The starting design is a 91-residue minibinder that rests three of its helices against a heavy-metal-associated domain-containing protein from Flavobacteriaceae. All structures and binding effects described here come from computation, not from measurement.

Target sequence: MKNQIQIQNLKCGGCAKTISKNLEQITGVTNLSIDIENSTVEFTTENDALLEKVTIELNKMGYPQISDTNDFTHIAKSFVSCGMGKFSK

Starting binder: NHLARRRRQRRMIRELRRTARRLVRAVERGDLRRALRLLLDMMEMYMEVPEDDDEMEEAFSDELAKVAVEFQKQGLGQPFIRFMDDFFARQ

Predicted structure:
Amino acid sequence: MKNQIQIQNLKCGGCAKTISKNLEQITGVTNLSIDIENSTVEFTTENDALLEKVTIELNKMGYPQISDTNDFTHIAKSFVSCGMGKFSK
Amino acid sequence: NHLARRRRQRRMIRELRRTARRLVRAVERGDLRRALRLLLDMMEMYMEVPEDDDEMEEAFSDELAKVAVEFQKQGLGQPFIRFMDDFFARQ
Repeated sequence: MKNQIQIQNLKCGGCAKTISKNLEQITGVTNLSIDIENSTVEFTTENDALLEKVTIELNKMGYPQISDTNDFTHIAKSFVSCGMGKFSK
Repeated sequence: NHLARRRRQRRMIRELRRTARRLVRAVERGDLRRALRLLLDMMEMYMEVPEDDDEMEEAFSDELAKVAVEFQKQGLGQPFIRFMDDFFARQ
């Protein structure tokens, strides 16, 4: 089933790279697409449990859904996540 | 070797935590100039973290979150965000 979620703190290609790396490792998640301009992540999952897992992982990386709380803990984590992707080879 | 890597990791975590404690105290006291200098030191340590060291990445993420929360508590959330944006723009 195809999923589209809007997230917070998505700013740059580094963020997108980190999100892609971590989500592509989840078995059963395919067709991952990240739209930085619209702060949107699209992906296909086999079931709702995998959708929930993707949402939890995004939150842990500092990219909570637009409907979720975004505090300075999330903001700090998003900077670390963005740096990982920006400076990754 | 694994033992040498583990000792280096432990030293980095100790230095990170020491810097974060000094940074939180500077923010609590309103010493923004010192706080931003210590934040620069902390971010320079971040640039030294190996890409495949998940434990160091997690430790850094946790400590930076504590620092960020303190900036927010003291009404300095925007200076924190501006510093972080500027730091990554220069890299």

The binder mainly covers a helical, largely hydrophobic stretch of the target, from Phe72 to Phe87. Binder helix 2 lies by the target's Val80, Met84 and Phe87, helix 3 runs past Phe72, Ala76 and Lys77, and helix 4 meets Phe72, Phe79 and Phe87. Swaps always refer to the binder, and the starting design serves as the first lead.

## Variant 1

Scoring L64H/F88Y suggests poorer binding to the target. Binder His64 keeps leucine's contact with target Ala76 and adds Val80. Binder Tyr88 retains the phenylalanine's packing and gains a hydrogen bond to the backbone of target Phe79. Both swaps put polar groups against a hydrophobic surface, where shedding water may cost more than the new contacts repay.

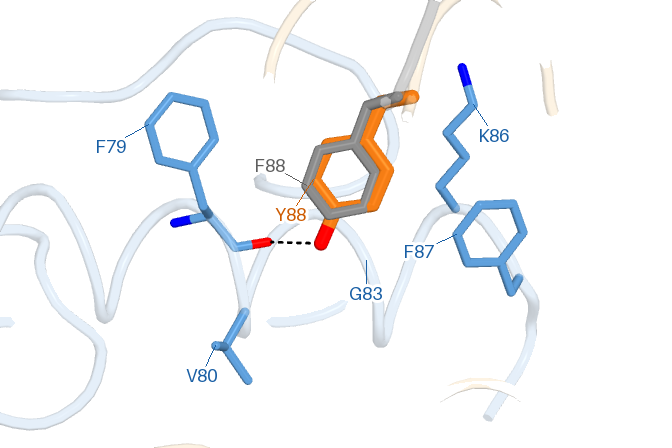
F88Y beside target Phe79, Gly83 and Phe87, with the old side chain gray, the new one orange and target residues blue. Throughout, dashed lines are the polar contacts of just the one model drawn; only those that persist from model to model count as bonds in the text.

## Variant 2

The interface after M47L/E51D/E57D is plausibly less stable. Binder Leu47 still meets target Phe87, and binder Asp57 still meets target Met84. Binder Asp51 trades a hydrogen bond to the backbone of target Lys89 for a salt bridge with that lysine. So little is lost that the contacts do not explain the decline.

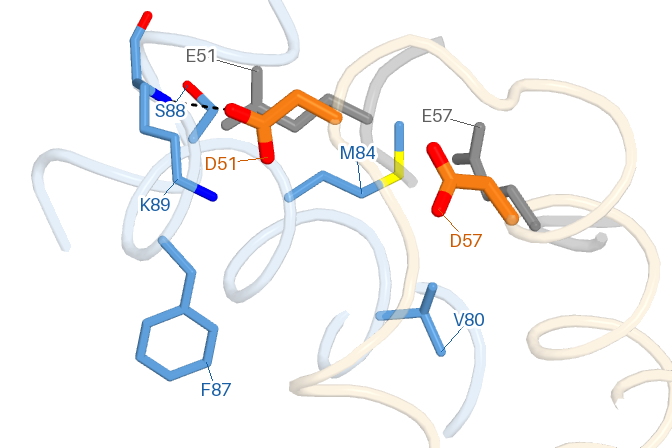
E51D and E57D near target Met84, Ser88 and Lys89.

## Variant 3

According to the prediction, F60D/S61Y binds far worse than the current lead. Binder Phe60 previously grazed target Val80, while binder Ser61 touched Val80 and hydrogen-bonded to target Lys77. The variant has no reliable placement on the target. A charge beside the valine or a bulky ring replacing serine could be responsible.

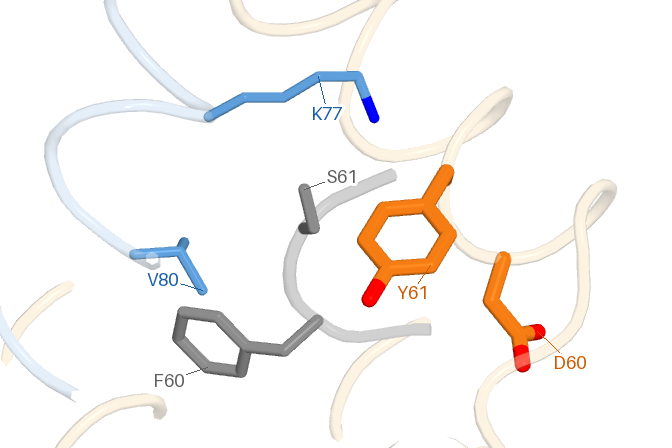
S61Y and F60D near target Lys77 and Val80, with the variant overlaid on the earlier pose.

## Variant 4

Our model suggests that M47W/V69D greatly hinders recognition of the target. Binder Trp47 contacts target Lys86 instead of Phe87, and binder Asp69 loses valine's faint contact with target Phe72 and Thr73. Binder Tyr46 also lets go of target Val80, so the large tryptophan may be disturbing its neighbours.

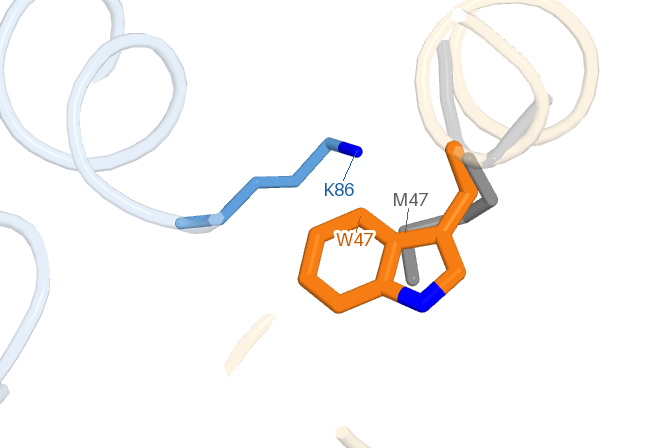
M47W beside target Lys86, with the old binder overlaid on the new pose.

## Variant 5

Scoring Y46L/Q72E suggests better binding. Binder Tyr46 hydrogen-bonded to the backbone of target Val80 and Met84; leucine gives up those bonds and packs against both residues. Binder Glu72 meets target Phe72, as glutamine did. Elsewhere, binder Val49 reaches target Met84, binder Glu51 forms a backbone hydrogen bond with target Lys21, and the Phe87 rings of the two chains meet.

Leucine may let the surfaces settle together more closely, although we cannot separate the two swaps. Both are carried forward in the new lead.

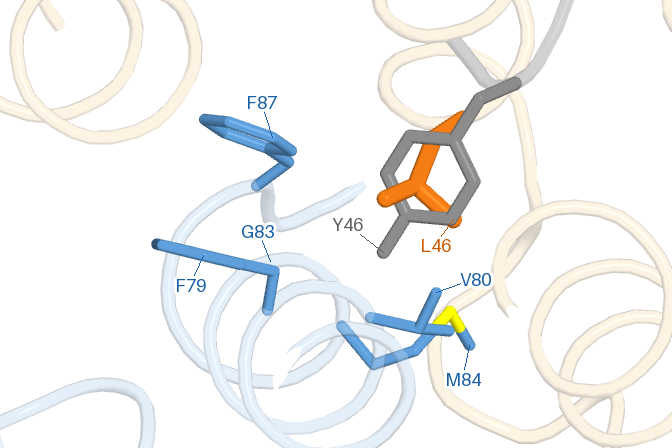
Y46L among target Val80, Gly83, Met84 and Phe87.

## Variant 6

The interface after E51D/E57V/F87E is plausibly much less stable, and no dependable pose emerges. In the current lead, binder Glu51 and Glu57 both engage target Lys21, the latter through a salt bridge. Valine cannot form that bridge, and glutamate at binder position 87 replaces a ring that lay against target Phe87 with a charge. Either change could contribute.

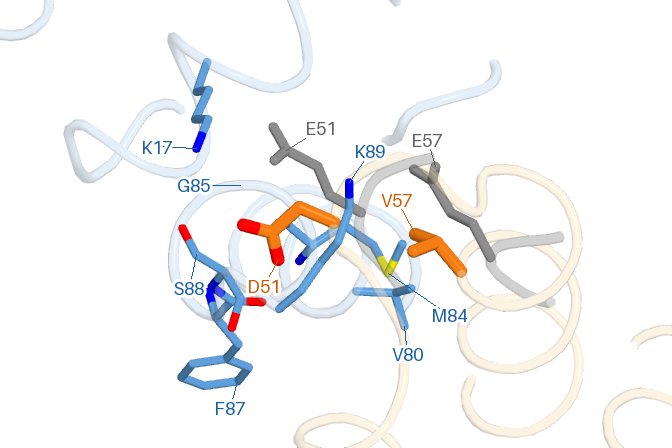
E51D and E57V near target Lys17, Met84 and Ser88, with the variant overlaid on the earlier pose.

## Variant 7

According to the prediction, L46F/M47V/F88V binds worse than the current lead. Binder Phe46 extends leucine's contacts to target Gly83 and Phe87, and binder Val47 still touches target Phe87. Binder Val88, however, loses the ring's packing against target Cys82, Gly83 and Phe87. Glycine leaves a shallow hollow on a helix, which valine is probably too small to cover.

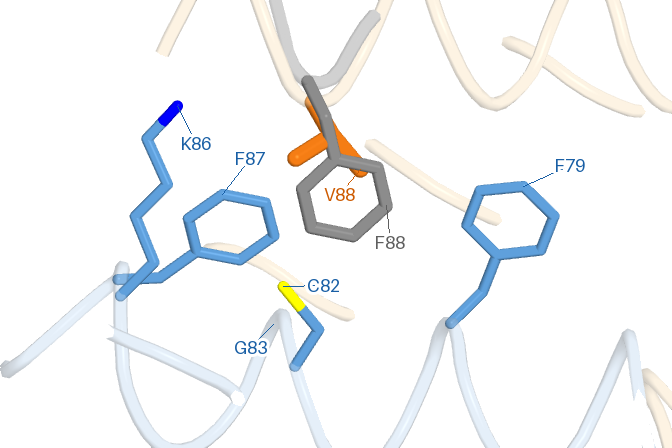
F88V facing target Phe79, Cys82, Gly83 and Phe87.

## Variant 8

Our model suggests that E51G/G77A/D85E enhances recognition. Binder Gly51 keeps the backbone hydrogen bond with target Lys21, so that bond evidently needs no glutamate side chain. Binder Ala77 packs against target Phe72, which glycine only brushed, while binder Glu85 loses aspartate's marginal contact with target Phe79.

Alanine adds a methyl group and generally favors a helix, and glycine may ease the loop's turn. Neither effect is isolated, and all three swaps join the current lead.

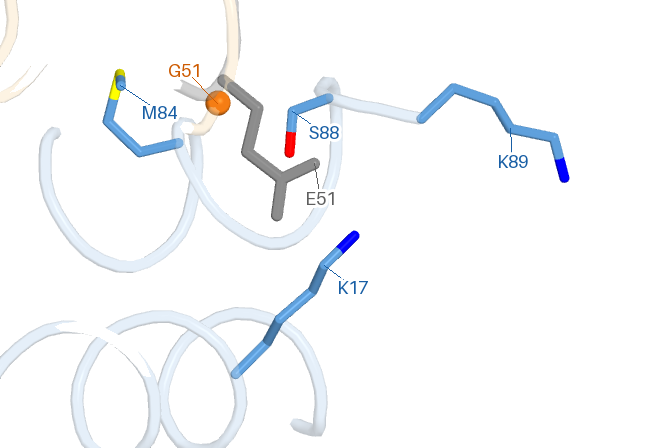
E51G near target Lys17, Met84, Ser88 and Lys89.

## Variant 9

Scoring M47V/D54T/F80M suggests poorer binding. Binder Val47 and Met80 keep their respective target partners, Phe87 and Phe72. Binder Asp54 had a salt bridge with target Lys21 and a hydrogen bond with Gln25, whereas threonine only skims target Asn22 and Gln25. Binder Gly51 also loses its bond to that lysine, so release of Lys21 is one possible cause.

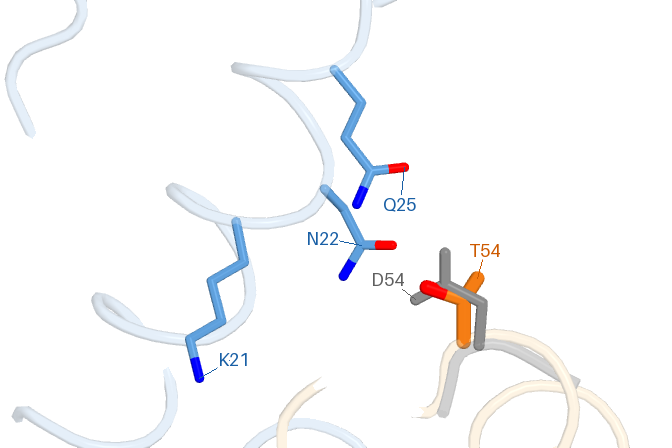
D54T near target Lys21, Asn22 and Gln25.

## Variant 10

The interface after D54N/L64V is plausibly about as stable as before, and the lead stays unchanged. Binder Asn54 holds target Lys21 by a hydrogen bond instead of a salt bridge and loses Gln25. Binder Val64 keeps target Val80 but releases Ala76, which binder Phe80 now touches. Such substitute contacts may offset the losses.

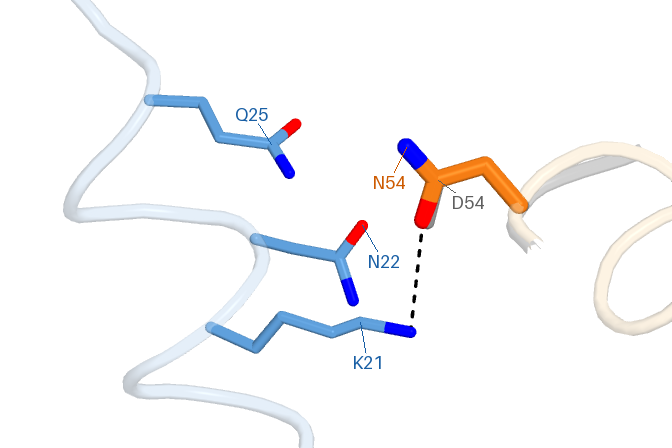
D54N beside target Lys21, Asn22 and Gln25.

## Variant 11

According to the prediction, L46I/E72N binds far worse than the current lead. Binder Ile46 still meets target Val80 and Met84, and binder Asn72 still meets target Phe72. Only binder Phe60's contact with target Val80 disappears, which hardly explains so large a drop. Isoleucine branches closer to the backbone than leucine and may fit less well, but asparagine could also be responsible.

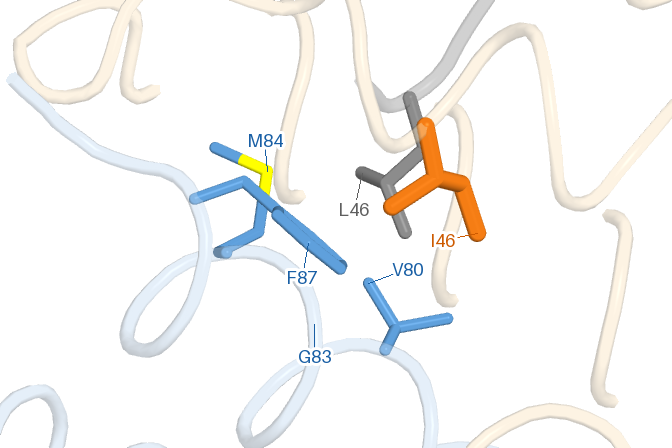
L46I among target Val80, Gly83, Met84 and Phe87.

## Variant 12

Our model suggests that L64V/K66E/I81V has little effect on recognition, so we keep the lead. Binder Val64 again releases target Ala76, and binder Val81 keeps target Phe72 but loses Phe79. The charge reversal at binder position 66 has no lasting target contact before or after. These modest trims seem tolerable, perhaps because both side chains remain hydrophobic.

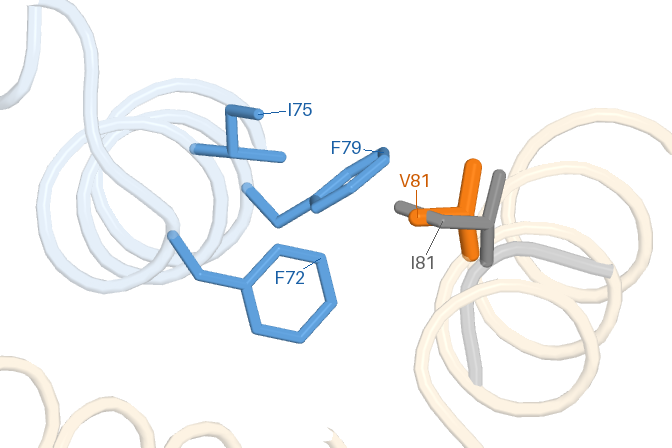
I81V near target Phe72, Ile75 and Phe79.

## Variant 13

Scoring M84A/F87M suggests much poorer binding, with no trustworthy pose. In the lead, binder Met84 lies against target Phe79 and binder Phe87 against target Phe87. Alanine lacks methionine's reach, and methionine lacks a flat ring, so the pair probably strips support from two exposed aromatics at once.

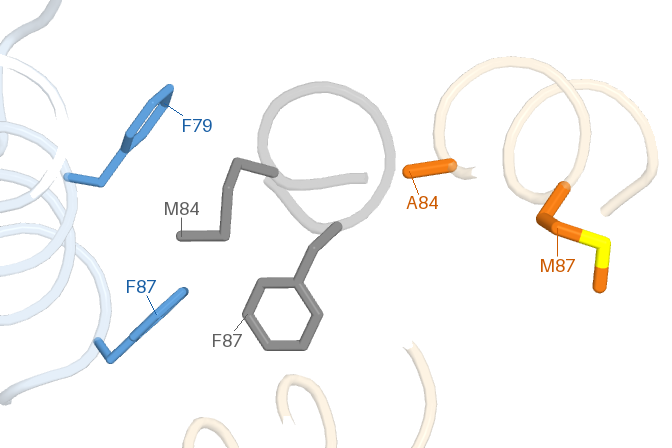
M84A and F87M near target Phe79 and Phe87, with the variant overlaid on the earlier pose.

## Variant 14

The interface after L38Y/D54N/P79E is plausibly as stable as before, and the swaps are not retained. Binder positions 38 and 79 make no consistent target contact in either form. Binder Asn54 gives up the salt bridge but hydrogen-bonds to both target Lys21 and Gln25, suggesting that a neutral amide can do aspartate's job.

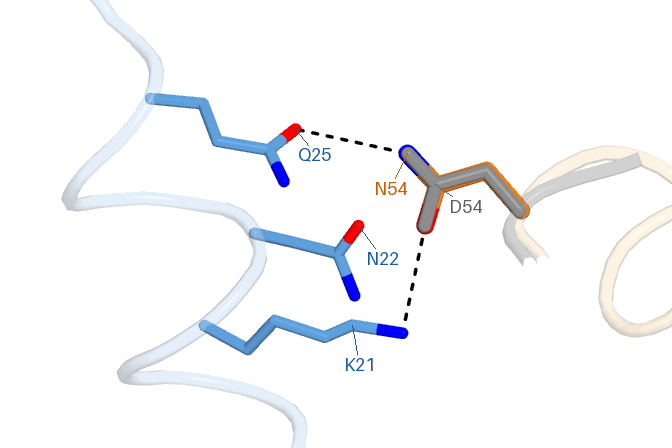
D54N with target Lys21, Asn22 and Gln25.

## Variant 15

According to the prediction, R17Y/E48Q/D54N binds about as well as the current lead, which stays in place. Binder positions 17 and 48 remain without steady target partners, and binder Asn54 again bonds to target Lys21 and Gln25. A salt bridge appears between binder Asp62 and target Lys77, with no evident net benefit.

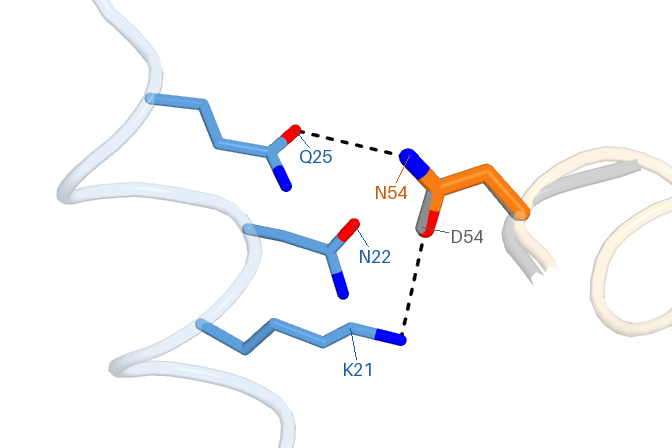
D54N facing target Lys21, Asn22 and Gln25.

## Variant 16

Our model suggests that S61T/D62N strongly hinders recognition. Binder Ser61 lightly touched target Lys60, Lys77 and Val80; threonine packs against Lys77 alone. Binder Asn62 loses aspartate's slight contact with that lysine, as binder Ala65 loses its packing there. Crowding at position 61 would also fit the earlier tyrosine result, though removing a negative charge near the lysine may matter too.

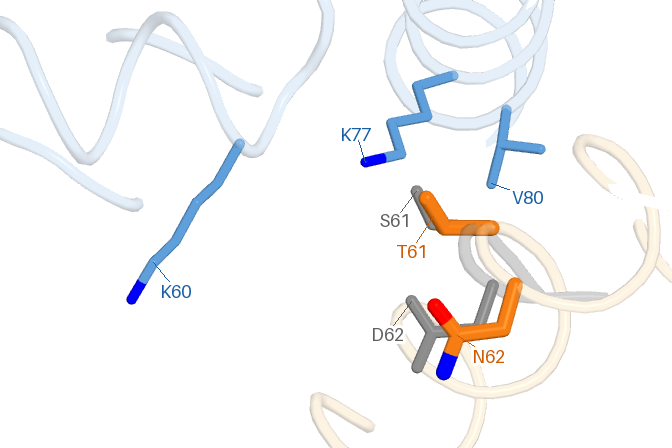
S61T and D62N near target Lys60, Lys77 and Val80.

## What the target wants

The best design overall is variant 8, carrying Y46L/E51G/Q72E/G77A/D85E. It is predicted to bind far better than the starting design, with a confidently modelled interface.

Final binder: NHLARRRRQRRMIRELRRTARRLVRAVERGDLRRALRLLLDMMEMLMEVPGDDDEMEEAFSDELAKVAVEFEKQGLAQPFIRFMEDFFARQ

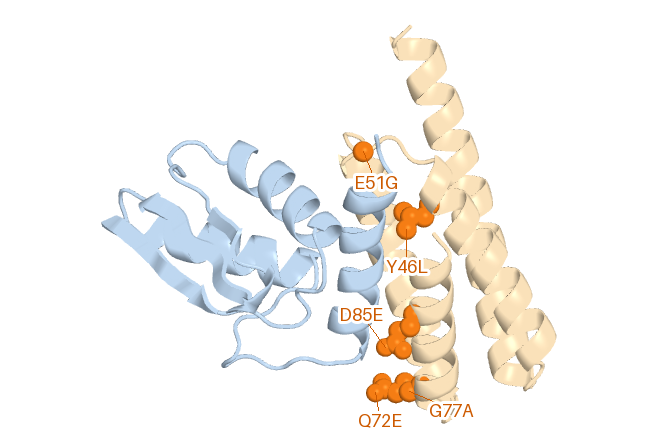
The final complex, with the target pale blue, the binder pale orange and side chains that differ from the start as orange spheres.

The predictions favor broad hydrophobic cover of the target's helical face. Binder Leu46, Val49, Phe60 and Leu64 cover target Val80 and Met84. Binder Ala68, Ala77, Phe80 and Ile81 surround target Phe72, and binder Met84 meets target Phe79. Binder Met47, Phe87 and Phe88 gather around target Phe87, with Phe88 also spanning target Gly83.

At the polar edge, the predictions favor engaging target Lys21 through binder Glu57, the backbone of Gly51, and aspartate or asparagine at position 54. Near target Lys77, they favor keeping the binder's small Ser61 and acidic Asp62.

Valine appears tolerated at binder positions 64 and 81. Changes to avoid include enlarging Ser61, replacing Leu46 with isoleucine or an aromatic, altering Met47, Phe87 or Phe88, and shortening Met84. Because every variant combines swaps, these are inferred preferences, and extra contacts alone do not guarantee better predicted binding.